# Mutating a minibinder against a DUF4440 domain-containing protein

The target is a DUF4440 domain-containing protein from Gammaproteobacteria.

Target sequence: MNSYKEEILHTHVAIENWLSRGAGSLEALLQRFAADFSMVTPGGACLDYPALGAFFQAQRACRPGLVIVVEHIDLVAEWPEGAALRYRERQQLPGQAETVRWSTVILKRERGRIVWRHLHETTVTA

Starting binder sequence: MSRAAREVLRLLNQAKEAKREGDLERLLRVARRLAKFSSALEGAALGLEESARQGAPPEQAMENAVDAFQDVFEREFKNQ

This is the structural model for those sequences.
């Protein structure tokens, strides 16, 4: 069983709950990310850990009815302390066209936990 | 003067003090705190922009963004 795939799925459930209805705690969500986390958004913005926290807070419950589907989770590389995976993410808001992105994530093992180290997202254009 | 403005001015005064004392280590610490503020403020702004682009309820999006801006200053100072 691939615990990295489970972590990707569980994190997106937490993100969906937070963005759609503000459920869960921001603290719990942020604990999934490494202190040195970084990401590149589909729009090309670079976010670090402090930016990510403020980003999620600004978006609490701001996507009512959001559904996130994660699919095609494939291992790209694995090493003793981490892995790189690629996956596709579909997002659907009521009354709007579905959006799709591909993501490459680097996950690392820290103190018996899996944390998000880096994320790069690319929009799939129609 | 708002609480956030007072906190930024406090950091700027600390930088001026470090410069007057020739204390490079202290100035670097202030610079790192300012960099964290900048990153968090950018994240909050991006979050508001995304909410607007997605058609979020305007009142909710505005309230969240103002709270996020305010919390940036409170959170960064509490970690001292």
């Amino acid at each position: 069983m691939n615990s990295y795939k489970e972590e990707i799925l569980h994190t997106h459930v937490a993100i969906e709950n937070w963005l759609s209805r503000g459920a869960g705690s921001l603290e719990a969500l942020l604990q999934r990310f490494a202190a040195d986390f970084s990401m590149v958004t589909p729009g090309g913005a670079c976010l670090d850990y402090p930016a990510l926290g403020a980003f999620f807070q600004a978006q609490r419950a701001c996507r009512p009815g959001l559904v996130i589907v994660v699919e095609h989770i494939d291992l790209v590389a694995e090493w003793p302390e981490g892995a790189a995976l690629r996956y596709r993410e579909r997002q659907q808001l009521p009354g709007q066209a579905e959006t799709v992105r591909w993501s490459t994530v680097i996950l690392k093992r820290e103190r018996g936990r899996i944390v998000w180290r880096h994320l790069h997202e690319t929009t799939v254009t129609a | 003067m708002s609480r956030a403005a007072r906190e930024v001015l406090r950091l700027l005064n600390q930088a001026k003090e470090a410069k007057r004392e020739g204390d490079l280590e202290r100035l670097l610490r202030v610079a790192r705190r300012l960099a964290k503020f900048s990153s968090a403020l950018e994240g909050a702004a991006l979050g508001l922009e995304e909410s607007a682009r997605q058609g979020a309820p305007p009142e909710q999006a505005m309230e969240n963004a103002v709270d996020a801006f305010q919390d940036v200053f409170e959170r960064e100072f509490k970690n001292q």

All structures and outcomes here are predicted rather than measured, so real binding may differ.

## 1. What do L48M and Q54I do together?

Binder Leu48 grazes target Ala58, while binder Gln54 rests against target Leu93 and forms a backbone hydrogen bond with target Gln96. The mutant ranks about level with the starting design, which remains the reference, the best design so far.

Met48 makes the same faint contact. Ile54 keeps the hydrogen bond but trades Leu93 for target Arg63. Elsewhere, hydrogen bonds to target Gln59 appear and some packing is lost, so gains and losses may cancel.

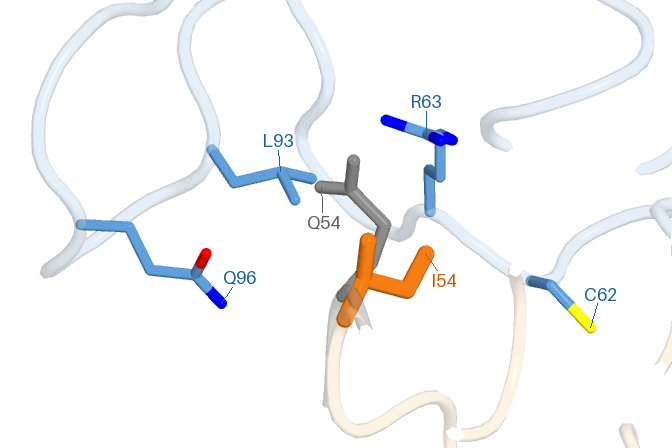
Q54I is shown with the old side chain in gray, the new one in orange, and target Cys62, Arg63, Leu93 and Gln96 in blue. In every panel, a dashed line is a polar contact in that particular model; the text goes by what most predictions agree on, which may be fewer bonds.

## 2. How does S39H fare?

Ser39, in the binder's third helix, hydrogen-bonds to target Asp48. The predicted effect of histidine is negative. His39 still bonds to Asp48, so the contacts do not explain the drop, though the larger ring may fit less comfortably.

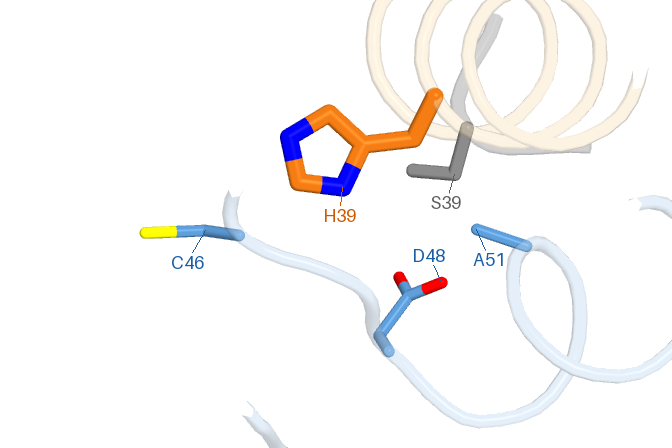
S39H is shown beside target Cys46, Asp48 and Ala51.

## 3. What follows from L48E with P57F?

Binder Leu48 lies at the edge of target Ala58, and Pro57, in a binder loop, sits against target Pro64. The pair is computed to be highly unfavorable, and no reliable complex emerges. A new charge at a hydrophobic position or the loss of a loop-stiffening proline could be responsible.

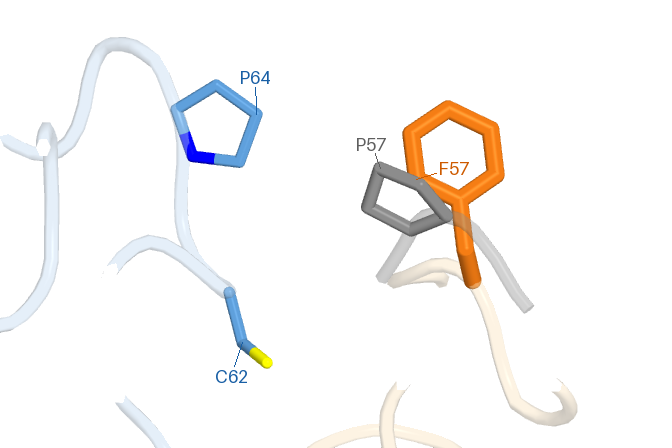
P57F appears with target Cys62 and Pro64.

## 4. What happens with Q54V?

Binder Gln54, at the end of the third helix, contacts target Leu93 and has a backbone hydrogen bond to target Gln96. Valine is expected to enhance affinity, and this mutant becomes the reference.

Val54 keeps both interactions and adds packing against target Arg63. Its compact hydrophobic side chain may fit between the leucine and the arginine's hydrocarbon stem. Isoleucine, tried alongside L48M, reached Arg63 but lost Leu93, which suggests that size also matters.

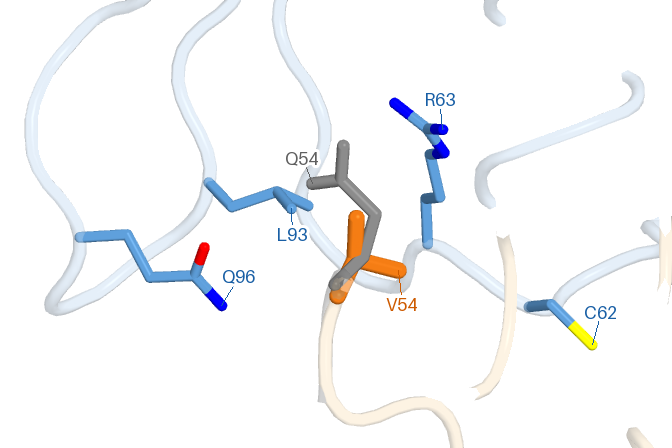
Q54V is shown among target Cys62, Arg63, Leu93 and Gln96.

## 5. Where does N64S rank?

Asn64, in the binder's fourth helix, lies against target Ala58 and Arg60 and hydrogen-bonds to the backbone of each. The serine mutant ranks higher and is the new reference, carrying Q54V and N64S.

Ser64 retains the Ala58 packing and the bond to Arg60. Binder Gln60 now also bonds to the backbone of target Arg60, and binder Asp67 forms a salt bridge with its side chain. The shorter serine may let these neighbors approach.

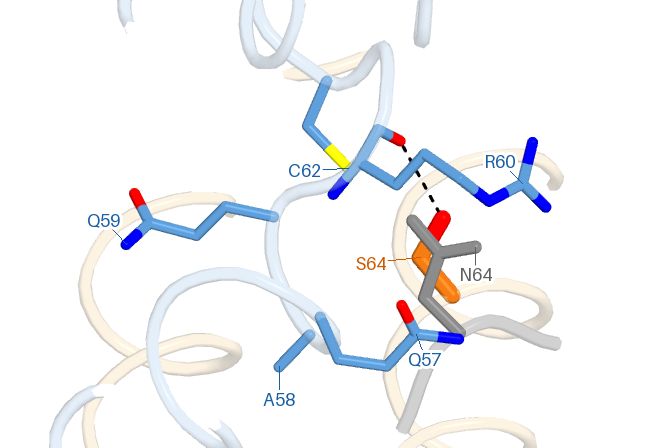
N64S is drawn with target Gln57, Ala58, Gln59, Arg60 and Cys62.

## 6. What is the effect of A40G?

Ala40, in the binder's third helix, leans on target Pro50. The mutation is computed to be neutral and is not kept. Gly40 only skims target Pro50, Ala51 and Ala54, suggesting that the alanine methyl contributes little overall.

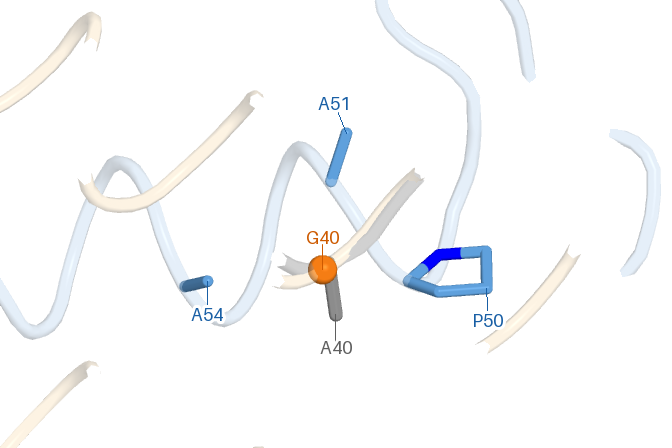
A40G is shown near target Pro50, Ala51 and Ala54.

## 7. What comes of pairing E25R with S64N?

Glu25, in the binder's second helix, has no lasting contact with the target, while binder Ser64 meets target Ala58 and the Arg60 backbone. The combination is predicted to diminish binding.

Arg25 also stays out of steady contact. Asn64 recovers its earlier interactions, but target Arg60 loses its links to binder Gln60 and Asp67. This mirrors mutant 5, so the reversion is the likely cause, although E25R may contribute.

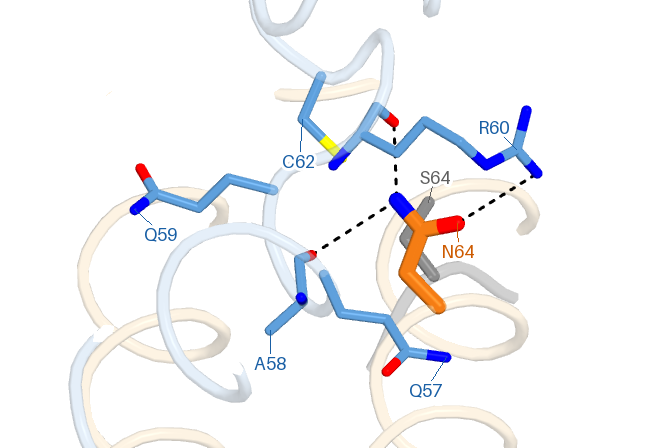
S64N appears beside target Gln57, Ala58, Gln59, Arg60 and Cys62.

## 8. How do S39M and L48F compare with the reference?

Binder Ser39 hydrogen-bonds to target Asp48, and binder Leu48 brushes target Ala58. This mutant ranks lower.

Met39 lies against target Leu47 and Asp48 without the hydrogen bond, and Phe48 remains a marginal contact. Packing against target Pro50 by binder Lys36 and against target Ala45 by binder Leu46 also disappears. Methionine is probably a poor partner for a carboxylate, but neither mutation is tested alone.

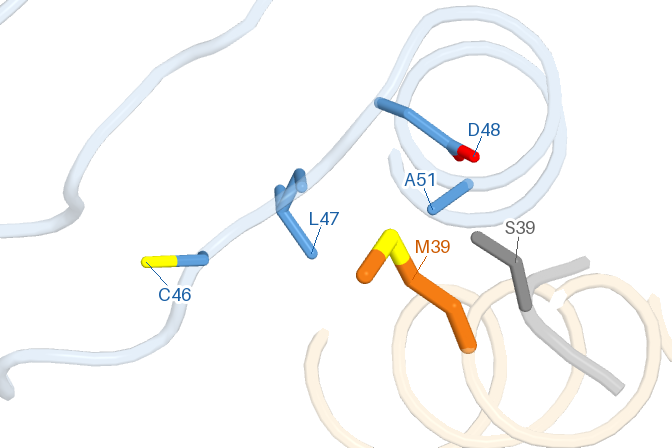
S39M is shown with target Cys46, Leu47, Asp48 and Ala51.

## 9. What do A40V and S51Y do together?

In the binder's third helix, Ala40 touches target Pro50 and Ser51 touches target Cys62. The predicted effect is strongly negative, and the binder cannot be placed with confidence. Both mutations enlarge small interface residues, so crowding at either site is plausible.

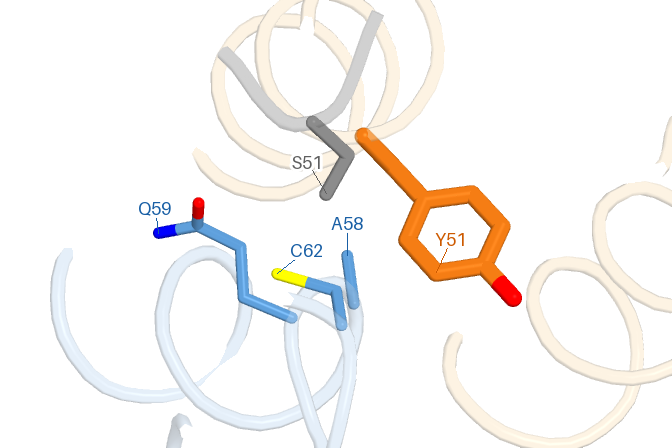
S51Y is drawn near target Ala58, Gln59 and Cys62.

## 10. How does D71T fare?

In the reference, Asp71 of the binder's fourth helix makes no consistent target contact. Threonine is expected to leave affinity about the same and is not adopted. Thr71 both touches and hydrogen-bonds to target Gln57, but such a bond may do little more than replace bonds to water.

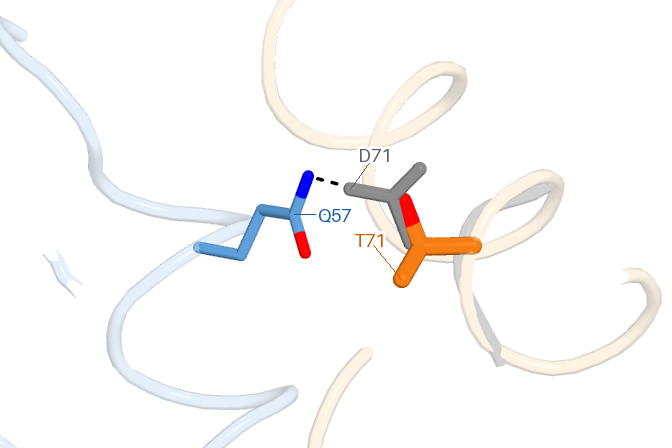
D71T is shown with target Gln57.

## 11. What follows from A44V with E50F?

Binder Ala44 lightly contacts target Ala54, Phe55 and Ala58. Binder Glu50 rests on target Phe55 and forms a salt bridge with target Arg63. The mutant ranks far lower, with no dependable binding arrangement. Phenylalanine cannot keep the salt bridge, and valine may crowd the target helix, but their effects cannot be separated.

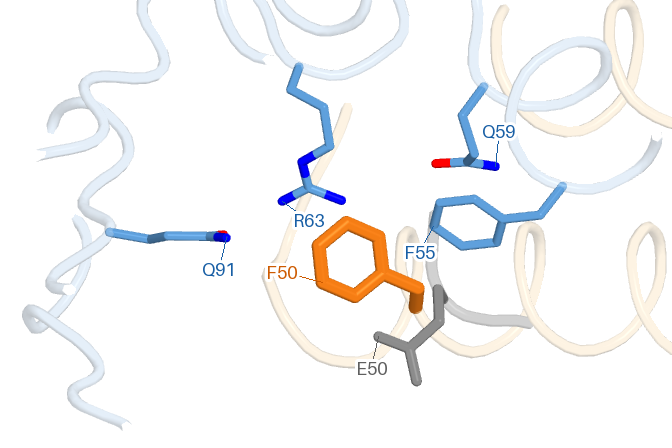
E50F appears among target Phe55, Gln59, Arg63 and Gln91.

## 12. What happens with A65Y?

Ala65, in the binder's fourth helix, just reaches target Ala58. The predicted effect is negligible, and the reference stands. Tyr65 makes the same slight contact, so its ring apparently finds no further target surface to cover.

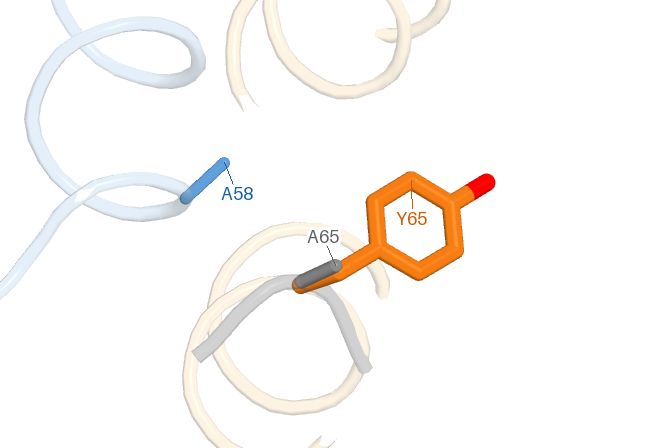
A65Y is shown beside target Ala58.

## 13. What is the effect of L46A?

Leu46, in the binder's third helix, nestles against target Ala45 and Phe55. Alanine is expected to reduce affinity.

Ala46 contacts target Leu47 and Phe55. Binder Glu50 leaves target Phe55 and Arg63 for Pro42, Gln59 and a salt bridge with Arg101, while binder Ala40 loses its packing against target Pro50. Leucine probably fills this hydrophobic patch better and helps hold the helix in position.

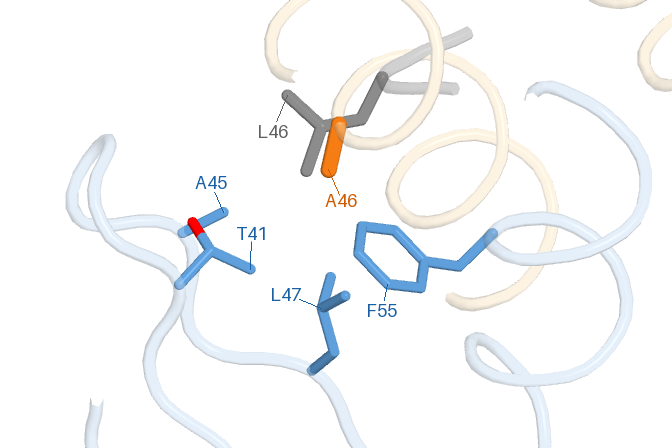
L46A is drawn with target Thr41, Ala45, Leu47 and Phe55.

## 14. Where does A56I with E63L rank?

Ala56, in a binder loop, sits against target Cys62, and Glu63, in the binder's fourth helix, grazes target Arg60. The pair is predicted to diminish binding sharply, leaving no trustworthy model of the complex. Isoleucine may be too bulky beside Cys62, or removing a negative charge near Arg60 may be costly.

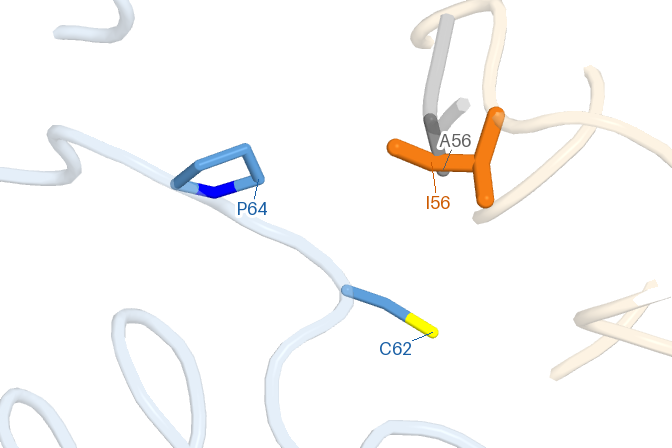
A56I is shown near target Cys62 and Pro64.

## 15. What comes of pairing L34M with A40G?

Leu34, in the binder's second helix, has no regular contact with the target, while binder Ala40 leans on target Pro50. The combination is computed to be highly favorable, and both mutations join the reference.

Met34 likewise makes no steady contact, and Gly40 skims target Pro50, Ala51 and Ala54. Binder Glu50 shifts its packing from target Phe55 to Gln59, binder Lys36 leaves target Pro50, and binder Asp67 loses its salt bridge to target Arg60. These changes do not explain the gain. Since A40G alone was neutral on the same reference, L34M appears necessary, perhaps by adjusting how the binder's helices fit together. Whether it also needs the glycine is untested.

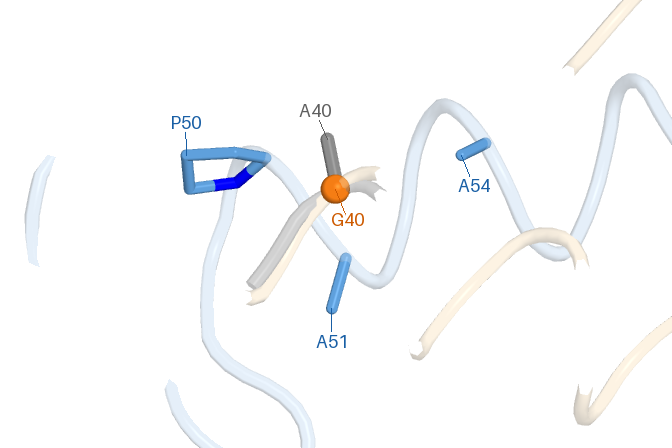
A40G appears with target Pro50, Ala51 and Ala54.

## 16. What do S39D and L48F do together?

Binder Ser39 hydrogen-bonds to target Asp48, and binder Leu48 brushes target Ala58. This mutant ranks far lower than the reference.

Asp39 lies against Asp48, replacing the hydrogen bond with two adjacent negative charges, while Phe48 hardly engages Ala58. Repulsion is the likeliest reason, though L48F, present in both this mutant and mutant 8, may share the blame.

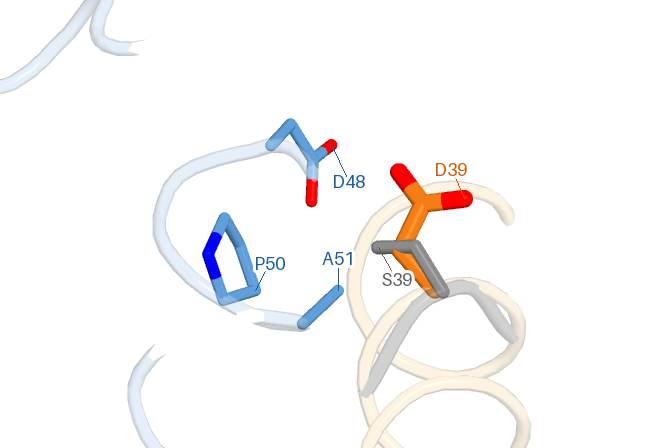
S39D is shown beside target Asp48, Pro50 and Ala51.

## Which design ranks highest?

Mutant 15, carrying L34M, A40G, Q54V and N64S, ranks far higher than the starting design, and its interface is predicted with confidence.

Final binder sequence: MSRAAREVLRLLNQAKEAKREGDLERLLRVARRMAKFSSGLEGAALGLEESARVGAPPEQAMESAVDAFQDVFEREFKNQ

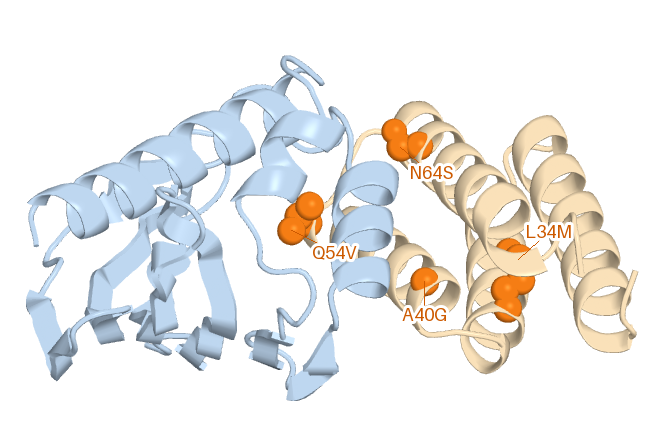
The whole final complex is shown with the target in pale blue, the binder in pale orange and the side chains that differ from the start as orange spheres.

## What does this target want from a binder?

The predictions favor an interface carried by the binder's third and fourth helices and the loop between them. On the third helix, they favor a small, neutral hydrogen-bond donor at position 39 facing target Asp48, and a sizeable hydrophobic residue at 46 against target Ala45 and Phe55. A compact hydrophobic residue suits 54, beside target Arg63 and Leu93. The best design also keeps Glu50 paired with target Arg63.

On the fourth helix, a short polar residue is preferred at 64, where it joins binder Gln60 in bonding to the backbone of target Arg60. Binder Ser51, Ala56 and Pro57 cover the target loop at Cys62 and Pro64, and binder Ala68 meets target Gln57 and Ala58. Binder Met34 combined with Gly40 is strongly favored, so positions outside the interface deserve attention too.

The predictions argue against enlarging position 39 or shrinking 46. With less certainty, because the mutations came in pairs, they also discourage negative charge at 39 or 48, added bulk at 40, 44, 51 or 56, and phenylalanine at 50 or 57.